# Mutating a minibinder against an AraC effector-binding domain

The binder covers a largely nonpolar surface of the target, where aromatic side chains lie between a helix bearing charged residues and a proline-rich loop. The target is an AraC effector-binding domain-containing protein from Chelatococcus, possibly a single domain of it. All structures and outcomes here are computed predictions, and no binding was measured.

Target sequence: MYPVQIRELAPVRVVAIRHIGPYEGTGPTFDRLWAWARARGPLPVDLRVFSVYHDDPTLVPAGSLRCDVAMYIGPDAQSDSVVTVGEIPGGRHAVLRLKGPYSLVPQASRWLLETWLPQHGERPTRAPFDEYLNNPAIVPPEELRTDICLPLAG

Starting 67-residue minibinder: DDDDDDEELRQLLERAEEVAEVFGLSPEEREELLEEVRKRFRENGGDTFGAYMFIAMFAMLRAEARQ

The two are predicted to dock like this:
């Protein structure tokens, strides 16, 4: 059982790289996004980092799954040959704040969708996403904080 | 199975070596990075996502410290 709150979130302007394939394979795609970000100069203090999952892995073949690895990196970031500008929509979300290694995220996400959602009678609307709240090079894996966010109707 | 894990770890270590070279890490920093990548991979059931995130953030922290 995980702590879940319903929150009204603001939309976020992001740059993203589309990952096509199994969701457990997004590490190298994020590495490309980090390389792009570092090449642009110092990272802003208000950097925010996300994964957005567009497909249900129970309905879509693993080789066709779409995930956007994304970041907010200032209000003026532009698309180029590597990244595409997009938006994570705002609105009402279920927010599960997970503490622990990133390897716990799939289990917590499954629990949110399969247990919490039916128990609370909520309806999902758009792609769920993760937000990675702290720095793995600064804190040990057991202290990592990840928000698992599920957009809700109404 | 074991062969797949060995290949994934090899790819991670190769990427960590590339990062160490690009950012001019000292031999001590390089060894620290490689050891931590191995540790995270093995202790977290072959979780490559966390290792890639660590590699990226380790490099940024070291670059900031040089400024």
């Amino acid at each position: 059982m995980y702590p879940v709150q319903i929150r009204e979130l603001a939309p976020v302007r992001v740059v993203a790289i589309r990952h096509i394939g199994p969701y457990e394979g997004t590490g190298p795609t994020f590495d490309r996004l980090w390389a792009w970000a570092r090449a642009r100069g110092p990272l802003p203090v208000d950097l925010r980092v996300f994964s957005v999952y567009h497909d249900d892995p129970t309905l879509v073949p693993a080789g066709s799954l779409r995930c956007d690895v994304a970041m907010y990196i200032g209000p003026d970031a532009q698309s180029d040959s590597v990244v595409t500008v997009g938006e994570i929509p705002g609105g009402r979300h279920a927010v599960l704040r997970l503490k622990g290694p990133y390897s716990l995220v799939p289990q917590a996400s499954r629990w949110l969708l399969e247990t919490w959602l039916p128990q609370h009678g909520e309806r999902p609307t758009r792609a769920p996403f993760d937000e990675y709240l702290n720095n793995p090079a600064i804190v040990p894996p057991e202290e990592l904080r990840t928000d698992i966010c599920l957009p809700l109707a109404g | 199975d074991d062969d797949d894990d060995d290949e994934e770890l090899r790819q991670l270590l190769e990427r960590a070596e590339e990062v160490a070279e690009v950012f001019g890490l000292s031999p001590e920093e390089r060894e620290e990075l490689l050891e931590e990548v191995r540790k995270r991979f093995r202790e977290n059931g072959g979780d490559t996502f966390g290792a890639y995130m660590f590699i990226a953030m380790f490099a940024m922290l070291r670059a900031e410290a040089r400024q």

The binder's third helix supplies most of the interface, meeting target Phe30, Trp34, Tyr102 and Tyr132. Its first two helices and the loop before the third add further contacts. Each variant is made from, and compared with, the current lead: the best design so far, initially the starting sequence.

1. What do R15K and F54L do together? Computed binding goes down. In the current lead, binder Arg15 in helix 1 forms a salt bridge with target Asp31, and Phe54 in helix 3 touches target Ala137. The variant cannot be placed reliably on the target, and neither mutation can be blamed individually.

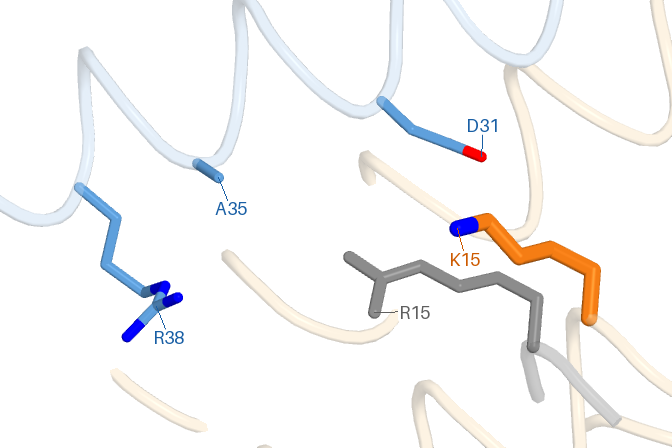
R15K near target Asp31 and Arg38, with the old side chain gray, the new one orange and target residues blue. In every panel, a dashed line is a polar contact in that particular model; only those that persist from model to model count as bonds in the text.

2. How does D47V fare? It is a poorer predicted binder. Asp47, in the binder's loop, rests against target Ser103, whereas the valine variant has no dependable pose. A branched, nonpolar side chain may suit this polar neighbor less well.

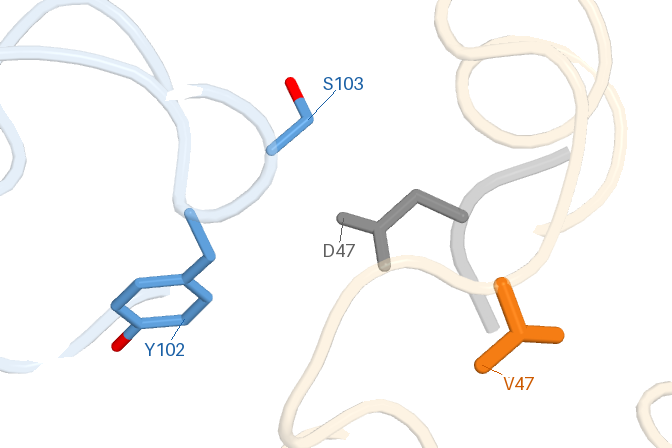
D47V laid onto the earlier design's pose, beside target Tyr102 and Ser103.

3. What follows from Y52T in helix 3? Predicted affinity is lower. Binder Tyr52 lies over target Gly27, Pro28 and Asp31. With threonine the binding mode is uncertain, perhaps because it cannot cover that stretch of helix as a broad ring does.

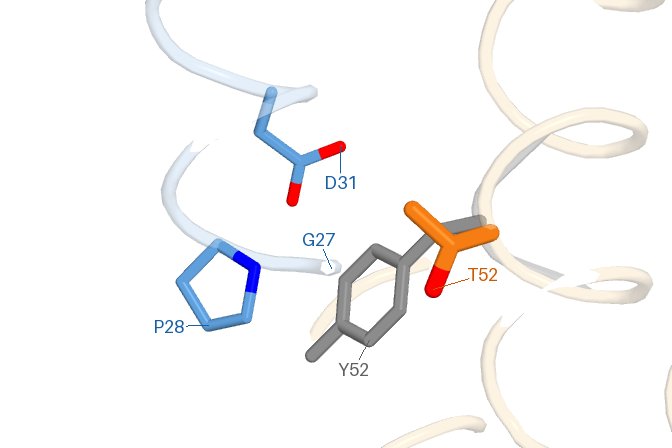
Y52T beside target Gly27, Pro28 and Asp31.

4. Does F49Y in helix 3 help or hurt? It is disfavored by the calculation. Binder Phe49 sits among target Phe30, Tyr102 and Tyr132. Tyrosine yields no trustworthy placement, and its hydroxyl may be costly to bury among these rings.

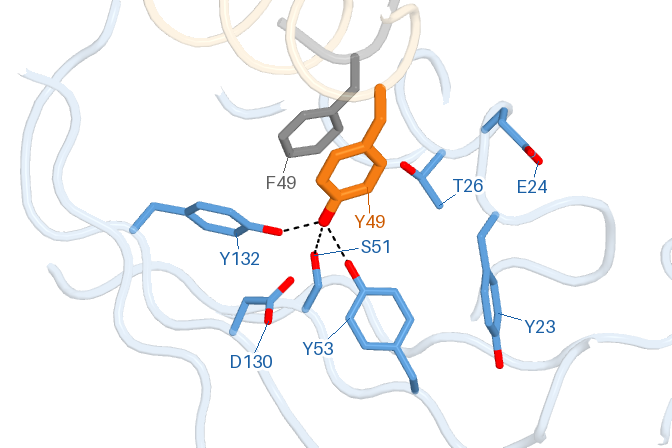
F49Y with nearby target residues including Tyr23, Tyr53 and Tyr132.

5. What happens when F49L is paired with M57L? Computed binding goes up, and this variant becomes the current lead. Both leucines keep their predecessors' target partners: Phe30, Tyr102 and Tyr132 for position 49, and Trp34, Asn135 and Pro136 for position 57. A better nonpolar fit is plausible, but either mutation, or both, could be responsible.

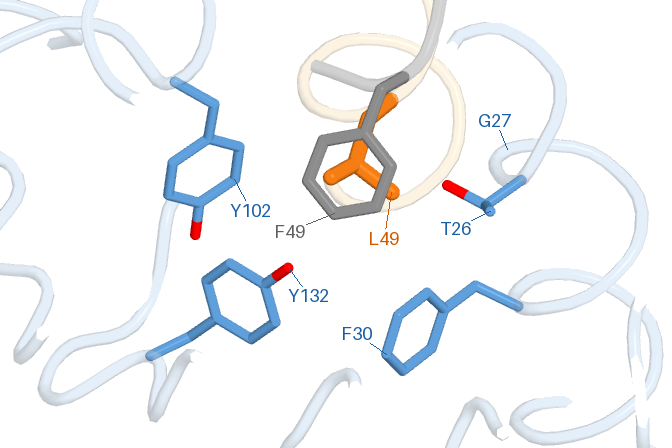
F49L among target Phe30, Tyr102 and Tyr132.

6. How does R15H compare? It is a better predicted binder and is carried forward. Binder His15 hydrogen-bonds to target Asp31, replacing arginine's salt bridge and packing. Elsewhere, binder Arg40 gains a hydrogen bond to the backbone of target Val139, and binder Asp47 gains contact with target Ser103. The benefit may therefore come partly from a shift in how the binder sits.

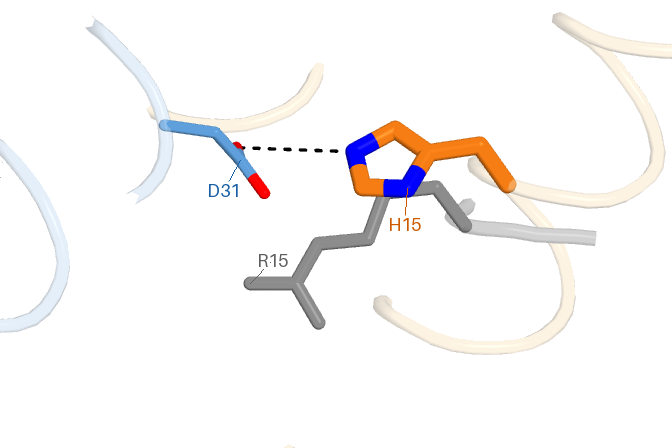
R15H beside target Asp31.

7. What is the effect of F23W with D47L? Predicted affinity is far lower. Binder Phe23 in helix 1 leans on target Arg38, while Asp47 touches target Tyr102 and Ser103 and hydrogen-bonds to the Tyr102 backbone. No reliable complex emerges for the variant. Leucine's side chain cannot make that bond, though tryptophan's bulk might also contribute.

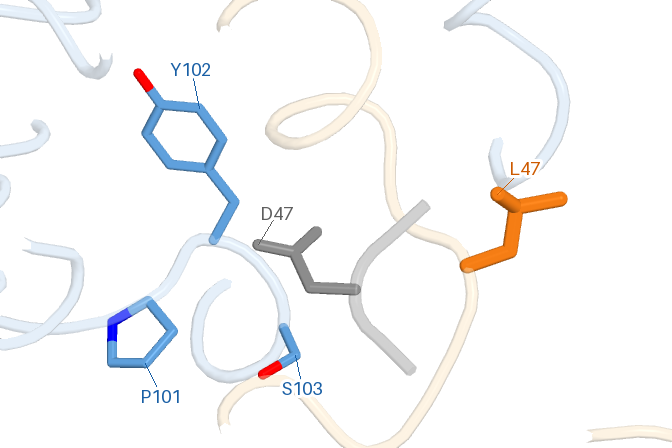
D47L overlaid on the earlier design's pose, near target Pro101, Tyr102 and Ser103.

8. Does L49I make a difference? The variant is far inferior by the score. Binder Leu49 nestles against target Phe30, Tyr102 and Tyr132, but isoleucine leaves the pose unresolved. The two are the same size, which suggests that branching next to the backbone suits this site, or the binder's helix, poorly.

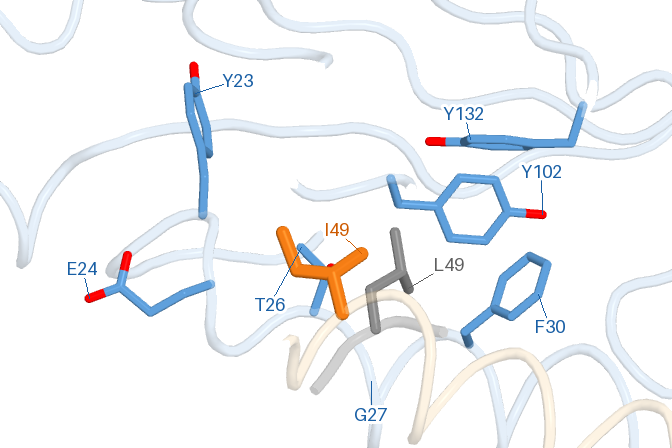
L49I with target Phe30, Tyr102 and Tyr132 among its neighbors.

9. Where does Y52L leave the design? Computed binding goes down sharply. Binder Tyr52 covers target Gly27 and Pro28, and the leucine variant has no well-defined placement. Since threonine also loses ground, a flat ring probably matters more here than either a hydroxyl or nonpolar character alone.

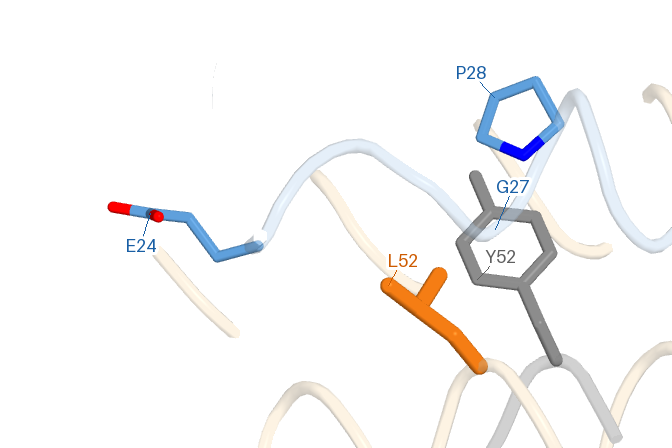
Y52L near target Glu24, Gly27 and Pro28.

10. What comes of F23L? It is strongly disfavored by the calculation. Binder Phe23 reaches target Arg38, but leucine makes no consistent contact. Binder Arg40 also loses its bond to target Val139, and binder Leu61 its contact with target Ile138. An aromatic face against arginine may help steady the wider interface.

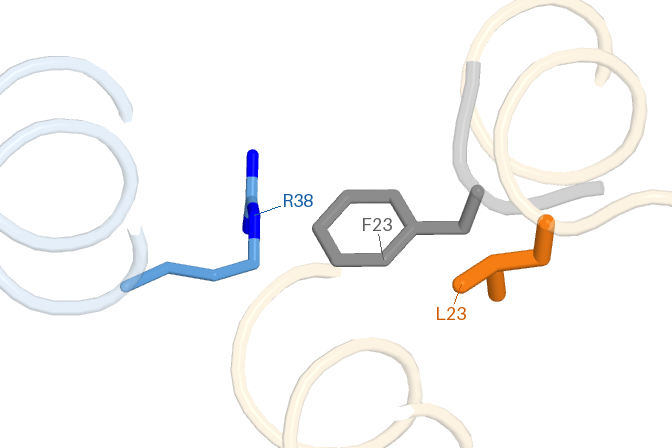
F23L beside target Arg38.

11. How does the loop mutation N44D turn out? Predicted affinity is about the same, and the current lead stays. Binder Asn44 touches target Pro101 and Pro141 and has a backbone hydrogen bond to target Ser103, whereas aspartate only rests against Ser103. The contacts do not explain why so little changes.

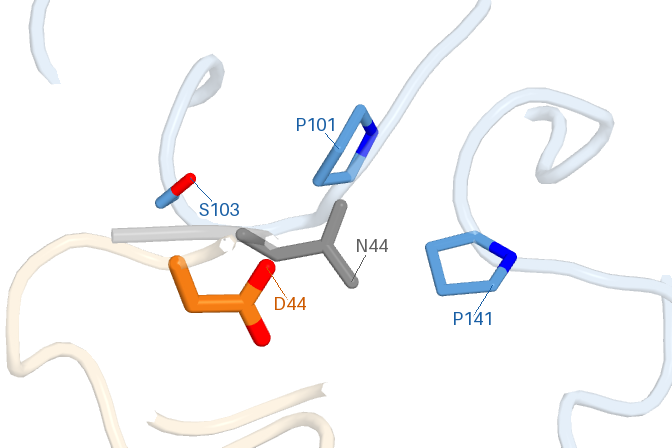
N44D near target Pro101, Ser103 and Pro141.

12. What does A56R in helix 3 do? The result is a much poorer predicted binder. Binder Ala56 lies against target Trp34, and arginine gives no credible pose. A long, charged side chain probably cannot be accommodated where a methyl group fits.

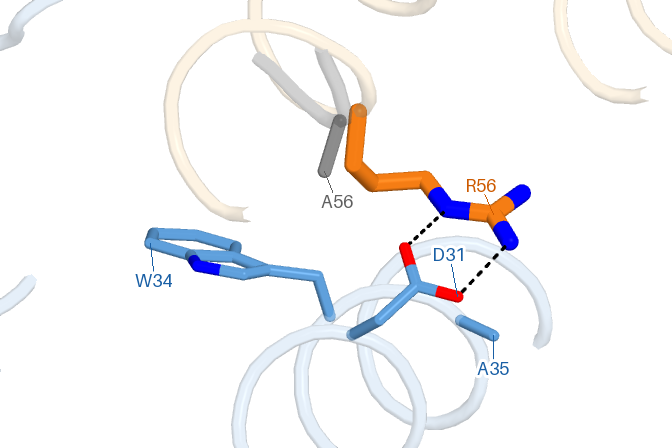
A56R beside target Asp31, Trp34 and Ala35.

13. Which way does N44F move the prediction? Computed binding goes down. Phenylalanine keeps none of binder Asn44's contacts with target Pro101, Ser103 and Pro141. Binder Arg40 also loses its hold on target Pro136, Val139 and Pro141. Given that aspartate is tolerated, this loop position seems to prefer a small polar residue.

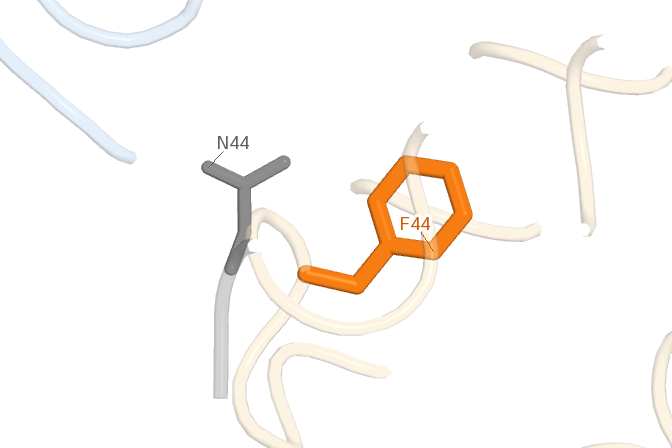
N44F, with the old binder laid onto the new pose and no target residue near enough to draw.

14. How does D47L fare alone? It is far inferior by the score. The variant lacks a dependable pose, and leucine cannot reproduce binder Asp47's hydrogen bond to the target Tyr102 backbone. This mutation suffices for a large loss like that in variant 7, leaving the effect of F23W unknown.

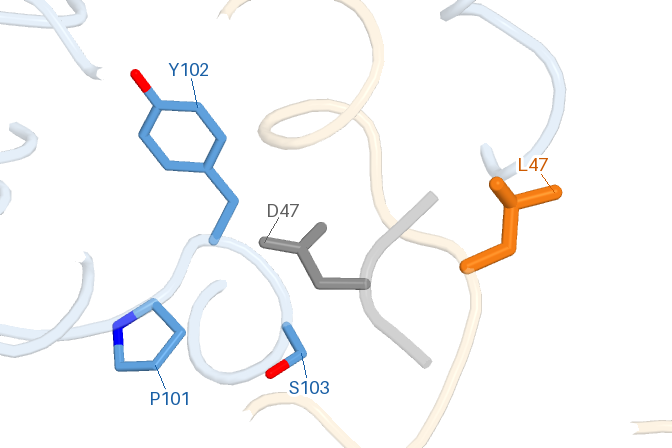
D47L placed on the earlier design's pose, with target Pro101, Tyr102 and Ser103.

15. What about D47S? Predicted affinity is much lower. Binder Asp47's fit against target Tyr102 and Ser103 gives way to an uncertain placement. Serine is polar, yet it loses ground along with valine and leucine, so aspartate's reach or charge is probably what counts.

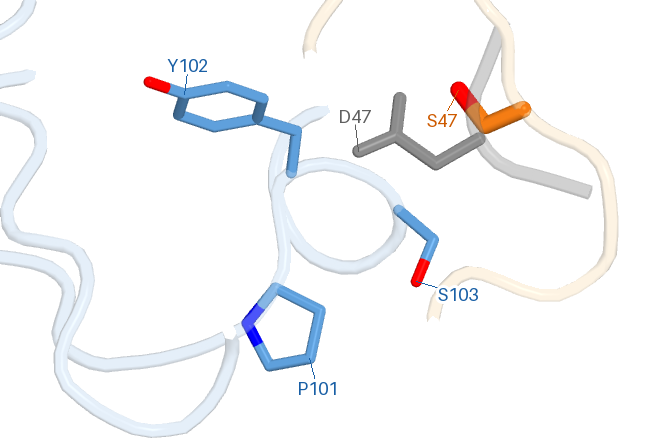
D47S beside target Pro101, Tyr102 and Ser103.

16. What is the outcome of M60I in helix 3? It is favored by the calculation and becomes the current lead. Like methionine, binder Ile60 touches target Trp34, Arg38 and Leu43. Binder Asp47 gains a hydrogen bond to the target Ser103 backbone, while binder Arg40 loses its bond to target Val139. The less flexible isoleucine may fit more snugly, though the contacts do not settle the cause.

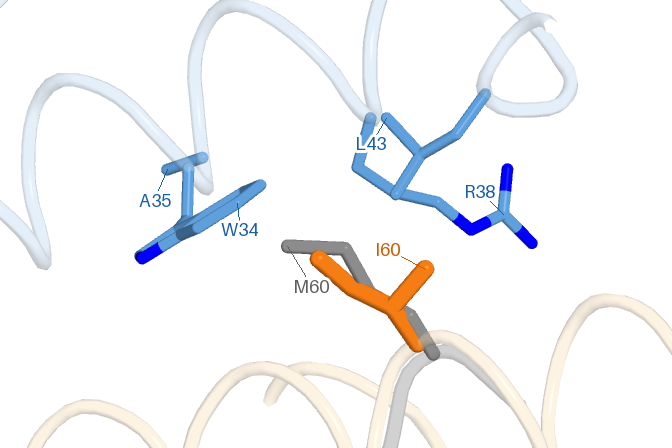
M60I among target Trp34, Arg38 and Leu43.

17. How do L49A and I60F perform together? Computed binding goes down steeply. Binder Leu49 meets the target's aromatic cluster and Ile60 meets target Trp34, Arg38 and Leu43, but the variant cannot be positioned with confidence. Alanine may leave a cavity and phenylalanine may crowd its neighbors, although their effects cannot be separated.

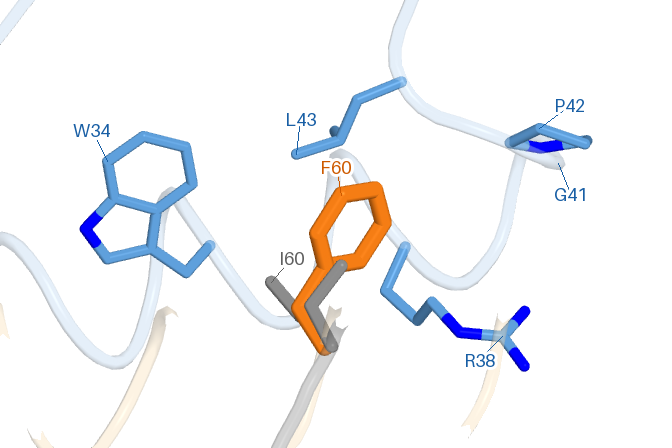
I60F laid onto the earlier design's pose, near target Trp34, Arg38 and Leu43.

The best design overall is variant 16, which carries R15H, F49L, M57L and M60I. It is a far better predicted binder than the start, and its interface is modelled with confidence.

Final sequence: DDDDDDEELRQLLEHAEEVAEVFGLSPEEREELLEEVRKRFRENGGDTLGAYMFIALFAILRAEARQ

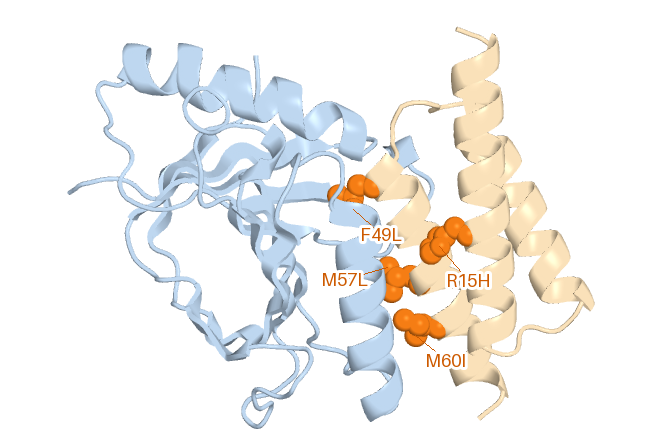
The final complex, with the target pale blue, the binder pale orange and side chains that differ from the start as orange spheres.

Against this target, the predictions favor a helix that presents medium-sized nonpolar side chains to target Phe30, Trp34, Tyr102 and Tyr132. Binder Leu49, Met53, Leu57 and Ile60 form that face, with little Ala56 against Trp34. Met53 is never varied, and Leu57 is introduced only alongside Leu49. Around this core, the predictions favor aromatic rings at binder positions 23 and 52, histidine at 15 facing target Asp31, a small polar residue at 44, and aspartate at 47 to bond with the backbone of target Tyr102 and Ser103.

They disfavor tyrosine or isoleucine at binder position 49, arginine at 56, phenylalanine at 44, removal of the ring at 23 or 52, and every replacement tried for Asp47.